# Fitting a nanobody to a DUF2203 protein

The surface this nanobody covers runs from a pair of helices across several strands and their neighbouring loops, mixing charged side chains with greasy ones. It belongs to a DUF2203 domain-containing protein from a Chloroflexota bacterium. Every structure and outcome here is computed, with binding judged from predicted interfaces and never measured.

Target sequence: MPRRFSREEADALLPEIAPHLTQLRDLKHQNDETRSAVDDLQSTLKGNGHGLDVDMARLSRALQSTGAAINGLIERVTSLGVEVKDLELGLVDFRGERDGREIYLCWKLGEERVAFWHELNAGYASRQPLD

Starting nanobody: EVQLQASGGGLVQAGGSLRLSCAASGSISSLYIMAWYRQSPGKERELVAKSFRKSTNYADSVKGRFTISNDAAKNTVDLQMNSLKPEDTAVYYCNAFDLLVPGTDGGRGNVWGQGTQVTVSS

Predicted starting complex, target first:
Amino acid sequence: MPRRFSREEADALLPEIAPHLTQLRDLKHQNDETRSAVDDLQSTLKGNGHGLDVDMARLSRALQSTGAAINGLIERVTSLGVEVKDLELGLVDFRGERDGREIYLCWKLGEERVAFWHELNAGYASRQPLD
Amino acid sequence: EVQLQASGGGLVQAGGSLRLSCAASGSISSLYIMAWYRQSPGKERELVAKSFRKSTNYADSVKGRFTISNDAAKNTVDLQMNSLKPEDTAVYYCNAFDLLVPGTDGGRGNVWGQGTQVTVSS
Repeated sequence: MPRRFSREEADALLPEIAPHLTQLRDLKHQNDETRSAVDDLQSTLKGNGHGLDVDMARLSRALQSTGAAINGLIERVTSLGVEVKDLELGLVDFRGERDGREIYLCWKLGEERVAFWHELNAGYASRQPLD
Repeated sequence: EVQLQASGGGLVQAGGSLRLSCAASGSISSLYIMAWYRQSPGKERELVAKSFRKSTNYADSVKGRFTISNDAAKNTVDLQMNSLKPEDTAVYYCNAFDLLVPGTDGGRGNVWGQGTQVTVSS
């Protein structure tokens, strides 16, 4: 069964998940840079493959290593019952309850506490204050 | 780029079952959040079920009746719908959100399939 959180239960997880989300954001930026480098290398290939083969292999290993690290951190966060929604924002949702129905408690990196919610079929842009 | 195609809709009696399938035309990695939404006439699109890695979540209205599953070999995300009710009548849409794509919060998934109509008669 999916775990349901009170506001206080979600707040209590923030010290544990925030460092993971910070690492995830950093790894996402690294992944973006590496993909850009792959794109640049592919667009400039002109016929000499020896040096380019070594560079492409290096970039491919970097993507694989970064991907593995991202997978591990996301698994760690999601094993707590937390739903990762955006790596750039460090955005997560916690399944909660409001007025007898299921909702998402919503938090992102930089916010002091869990202070917002939104409907299950909505997202960050439509979130509302809890108070 | 991933493209999605939903199929399996149709007309069914109340209490019946249907299985929707969402075929992807590219690799679905473990960093995609896969989901099924539905939209009834005059209402906003609502989440039905979502899957991410080993985690699944369901709307309260379908919990215990619907099951989302991934088949990596067939590159599909399926929605098994049992004990169907007239209120389940809707157009069903599959969705994929890639956590690695530079995204917007407003794009609650960056890929949508075309809808498939499910009609449940009483």

Numbering runs sequentially along each chain, not by an antibody scheme. Each trial edits the current lead, the best design so far. Edits always refer to the nanobody, whose starting version has no reliably predicted pose on the target.

## Around the three binding loops

Trial 1 pairs R53T in CDR2 with D105N in CDR3, and predicted binding falls. Each edit removes a charge, but neither design docks convincingly, so no contact explains the loss.

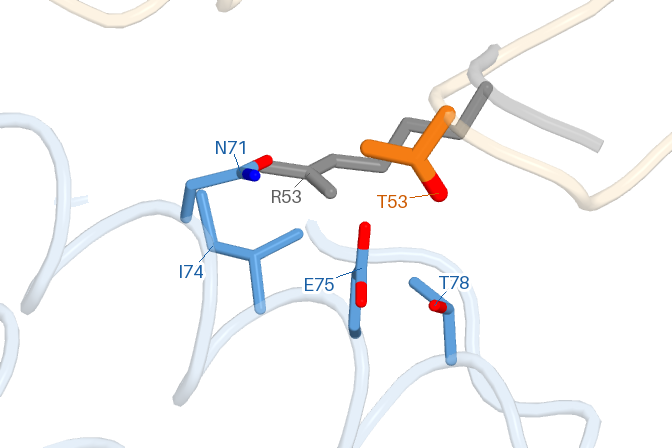
R53T near target N71, I74, E75 and T78, with the old side chain gray, the new one orange and target residues blue. The close-ups each come from a single predicted structure, whose polar contacts are dashed; some don't hold up in repeat predictions, and the text doesn't count them.

Trial 2 combines L31M in CDR1 with L99E in CDR3, and modelled binding heads downward. One leucine becomes more flexible and the other becomes an acid. The pose stays uncertain, and their effects cannot be separated.

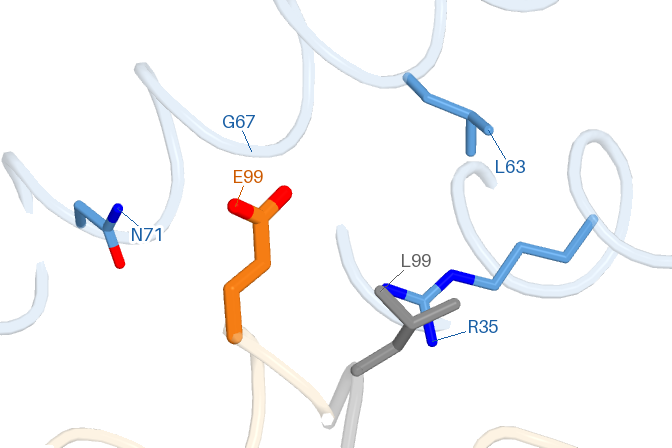
L99E near target R35, L63, G67 and N71, with the old binder laid onto the new pose.

When trial 3 introduces L99I alone, binding is predicted to weaken. Isoleucine keeps the greasy character but branches closer to the backbone. Shape may therefore matter here, though there is no dependable pose to check.

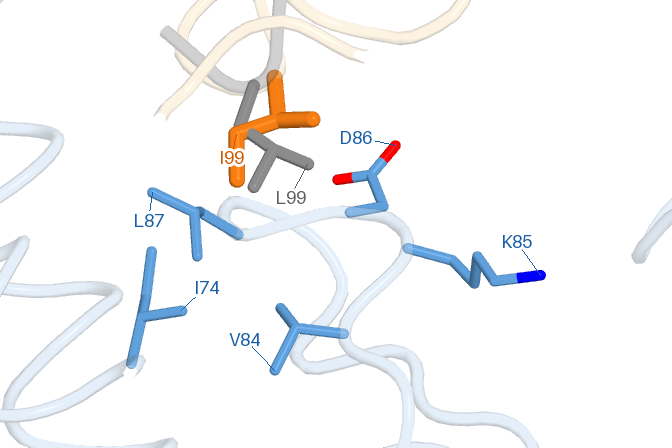
L99I beside target I74, V84, K85, D86 and L87.

With L100I, the same swap one position along CDR3, trial 4 is expected to give the target a looser partner. Again the model offers no trustworthy contacts to account for it.

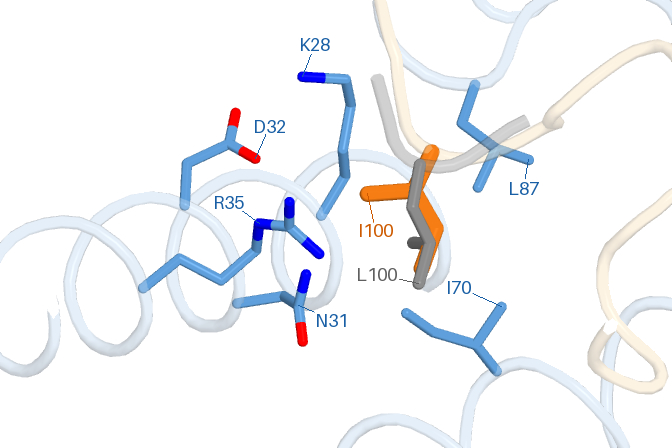
L100I among target K28, N31, D32, R35, I70 and L87.

In trial 5, K54Q lowers predicted affinity. It takes a positive charge out of CDR2, but with the placement unresolved, that charge cannot be tied to a target partner.

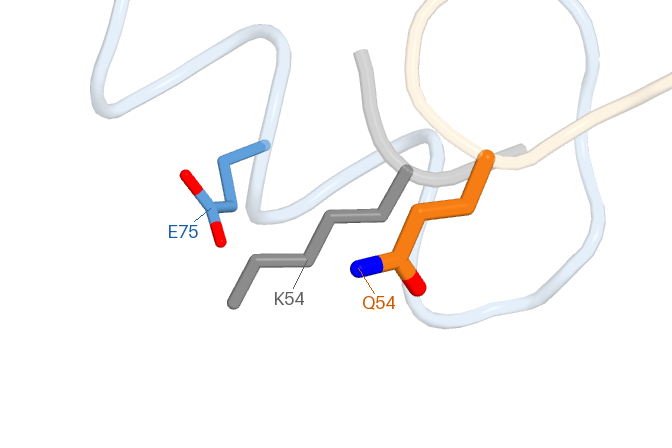
K54Q and target E75.

Trial 6 brings N57Y in CDR2 together with D105L in CDR3, and makes little difference to computed binding. The new tyrosine rests against target L120, while the leucine finds no consistent partner. A contact appears without a benefit, and the edits are set aside.

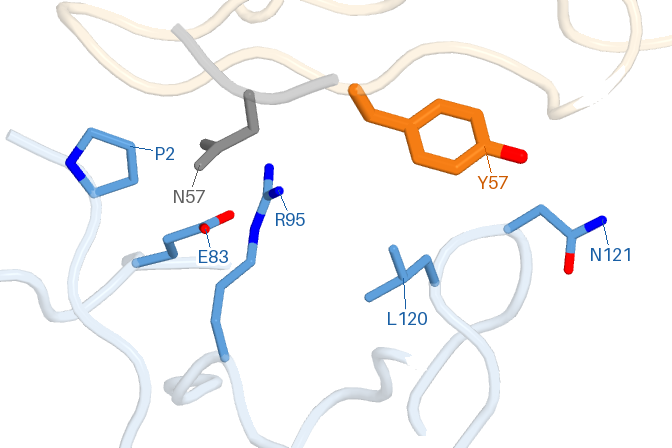
N57Y near target P2, E83, R95, L120 and N121.

Trial 7 tests R53S, and the prediction is a loss. There is still no clear pose, but this lone edit suggests that arginine supplies something a short, neutral side chain cannot. The starting design remains the current lead.

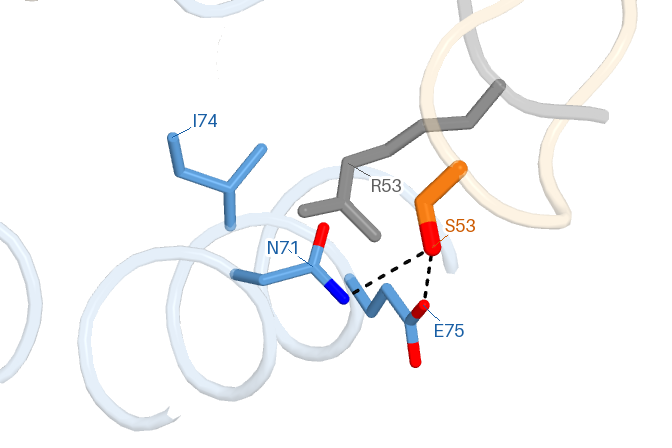
R53S beside target N71, I74 and E75.

## The strands and nearby residues

Trial 8 makes F97R in CDR3, and predicted binding moves upward. Where the phenylalanine design had no settled placement, the arginine forms a salt bridge with target D86 and a hydrogen bond to the backbone of target K85. Its long, positive side chain can serve both an acid and a backbone carbonyl, which plausibly anchors the loop. R97 joins the current lead.

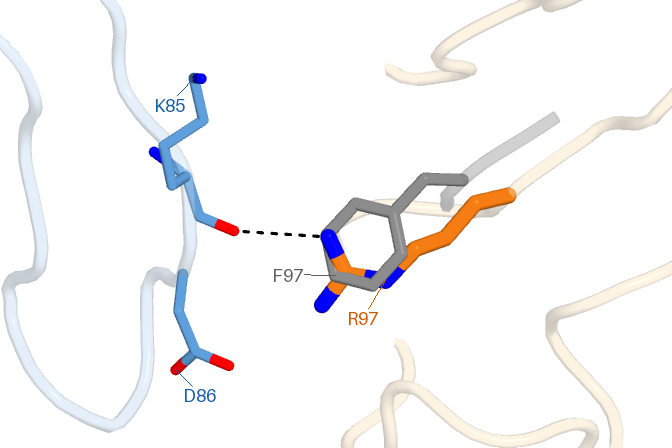
F97R with target K85 and D86.

When trial 9 introduces S55K in CDR2 and L100Y in CDR3, modelled binding weakens sharply. In the current lead, S55 grazes target E83, and L100 lightly brushes target K28, N31, D32, I70 and L87. The variant loses its reliable pose altogether. Both replacements are larger, so crowding is possible, but neither can be singled out.

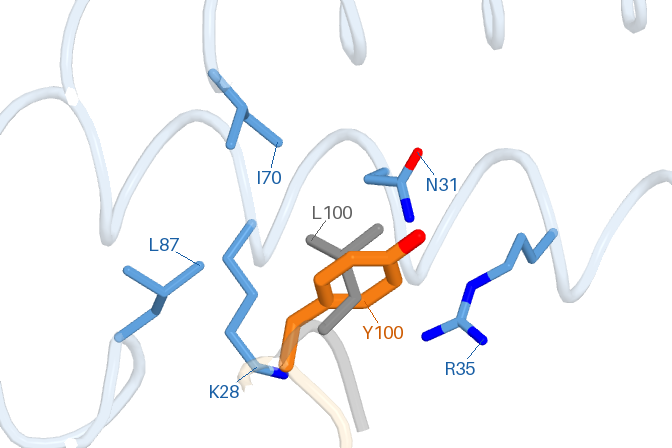
L100Y near target K28, N31, R35, I70 and L87, with the variant laid onto the earlier design's pose.

With N57V and D105P, trial 10 is expected to give the target a tighter partner. N57 hydrogen-bonded to target E83, R95 and Y104 and lay against R95. Valine instead makes nonpolar contact with target Y104 and L120, while binder S55 picks up hydrogen bonds to E83 and R95. An unfavourable approach between binder D60 and target E102, both acids, also disappears.

Position 105 has no lasting target contact before or after, though proline could stiffen CDR3. The gain belongs to the pair, and both edits are carried forward.

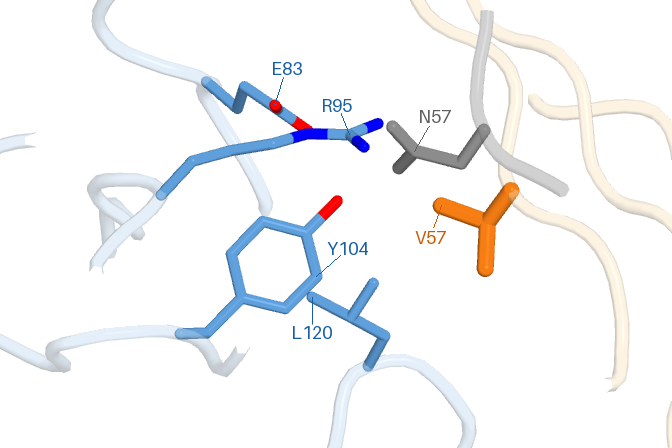
N57V among target E83, R95, Y104 and L120.

## The helix carrying N71

In trial 11, S30Y in CDR1 decreases predicted affinity. Serine's hydrogen bond to target N71 gives way to a ring lying against that residue. Binder P102 now leans on target K28, but binder V57 loses its contact with target Y104. The bulky ring may be nudging the whole nanobody out of place.

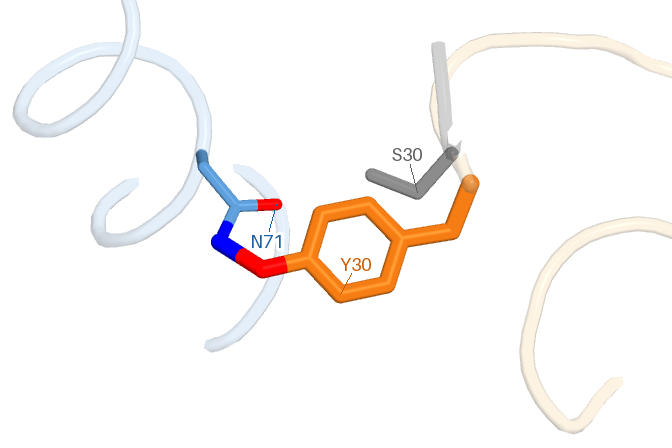
S30Y and target N71.

Trial 12 makes R53Q in CDR2, with a large predicted loss for the complex. In the current lead, R53 hydrogen-bonds to target N71, lies along I74 and forms a salt bridge with E75. With glutamine, no convincing pose remains. Threonine, serine and glutamine are all shorter and uncharged, and every variant carrying one fares worse, suggesting that this site needs arginine's reach and charge.

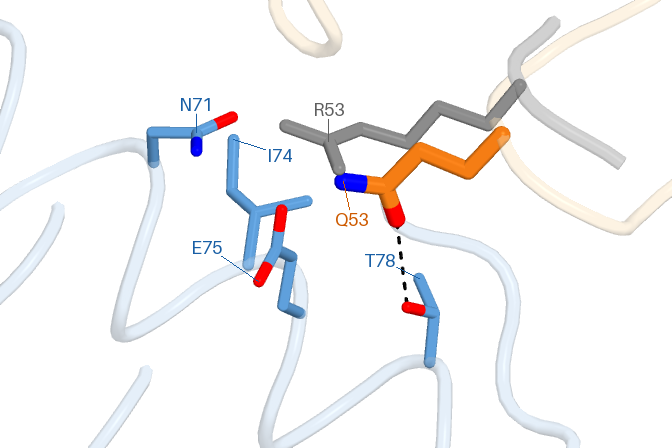
R53Q beside target N71, I74, E75 and T78.

Trial 13 examines S30G, and computed binding comes out about level with the current lead. Glycine gives up the hydrogen bond to target N71 and makes no stable contact in its place. That bond therefore seems dispensable, and tyrosine's penalty more likely came from bulk. Serine stays.

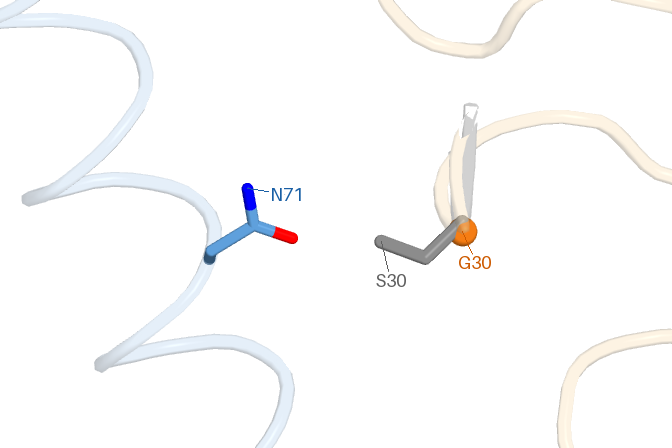
S30G and target N71.

## Across the two helices

Trial 14 makes P102V in CDR3, and predicted binding goes up. Proline only skimmed target K28 and D32, and valine is just as lightly engaged with K28, D86 and E88. The clearer change is at binder T104, which now hydrogen-bonds to target K28 and D32 and nestles against D32. Removing proline's backbone constraint may let the loop settle, so the benefit looks indirect. V102 is kept.

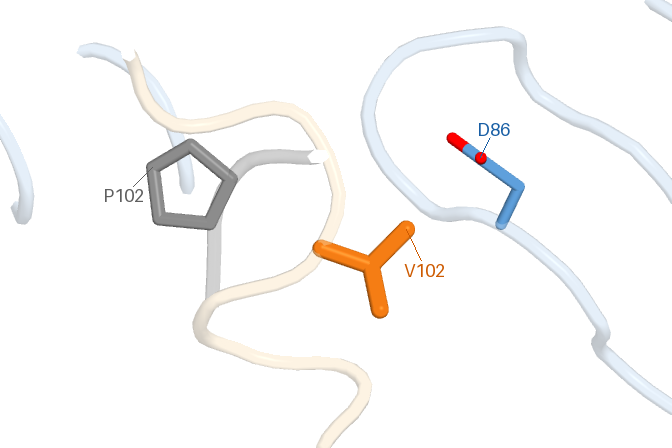
P102V near target D86, with the old binder laid onto the new pose.

When trial 15 introduces L31F in CDR1, modelled binding improves. Leucine already sat against target I70 and I74. Phenylalanine keeps those contacts and extends to N71, while binder R53 adds a hydrogen bond to the backbone of N71. A broad, flat ring probably covers this greasy stretch of helix more fully. The edit is retained.

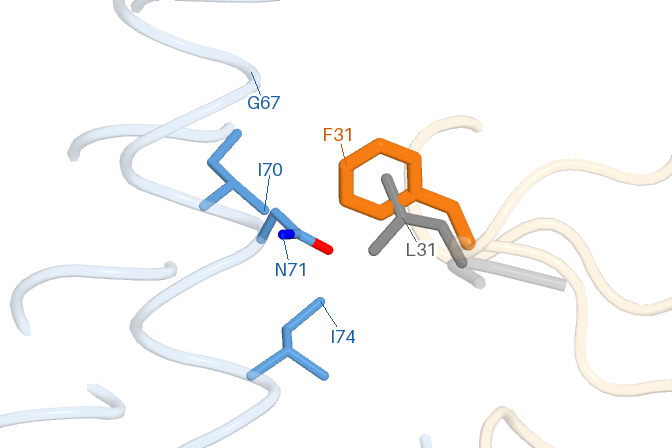
L31F beside target G67, I70, N71 and I74.

## The assembled interface

The best design overall carries L31F, N57V, F97R, P102V and D105P. It has a confidently modelled interface and is predicted to bind far better than the start.

Final nanobody: EVQLQASGGGLVQAGGSLRLSCAASGSISSFYIMAWYRQSPGKERELVAKSFRKSTVYADSVKGRFTISNDAAKNTVDLQMNSLKPEDTAVYYCNARDLLVVGTPGGRGNVWGQGTQVTVSS

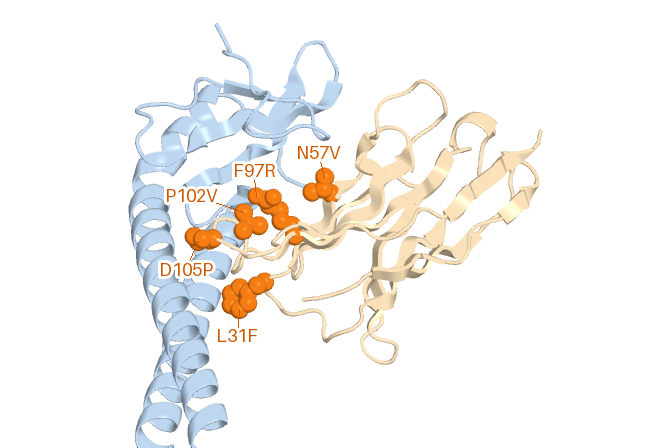
The whole final complex, with the target pale blue, the binder pale orange and side chains that differ from the start as orange spheres.

## What this target wants

The predictions favor arginines at binder positions 53 and 97, the first reaching target N71 and E75, the second target D86 and the K85 backbone. They also favor a nonpolar cover for the helix, with an aromatic ring at 31 over target I70 and I74. In the final model, binder F52 adds contact with target I74 and T78, L100 with I70, and L99 with K85 and L87.

Around that core, the models prefer a small residue at binder position 30, and valine in place of proline at 102, where the final backbone hydrogen-bonds to target K28. Binder T104 supplies a polar partner for target K28 and D32. Valine at 57, which ends up against target R95, is supported only together with proline at 105.

The framework takes part too, with binder L47 against target L120 and N121, and K63 in a salt bridge with target E102. Some like charges remain close in the final model: binder K50 to target K85, D60 once more to target E102, and K63 to target R4 and R95. No trial edits those positions.

The predictions argue against shortening and neutralizing binder R53, placing a bulky ring at 30, or combining S55K with L100Y. With less certainty, since those trials lack a reliable pose, they also favor keeping K54 and the leucines at 99 and 100.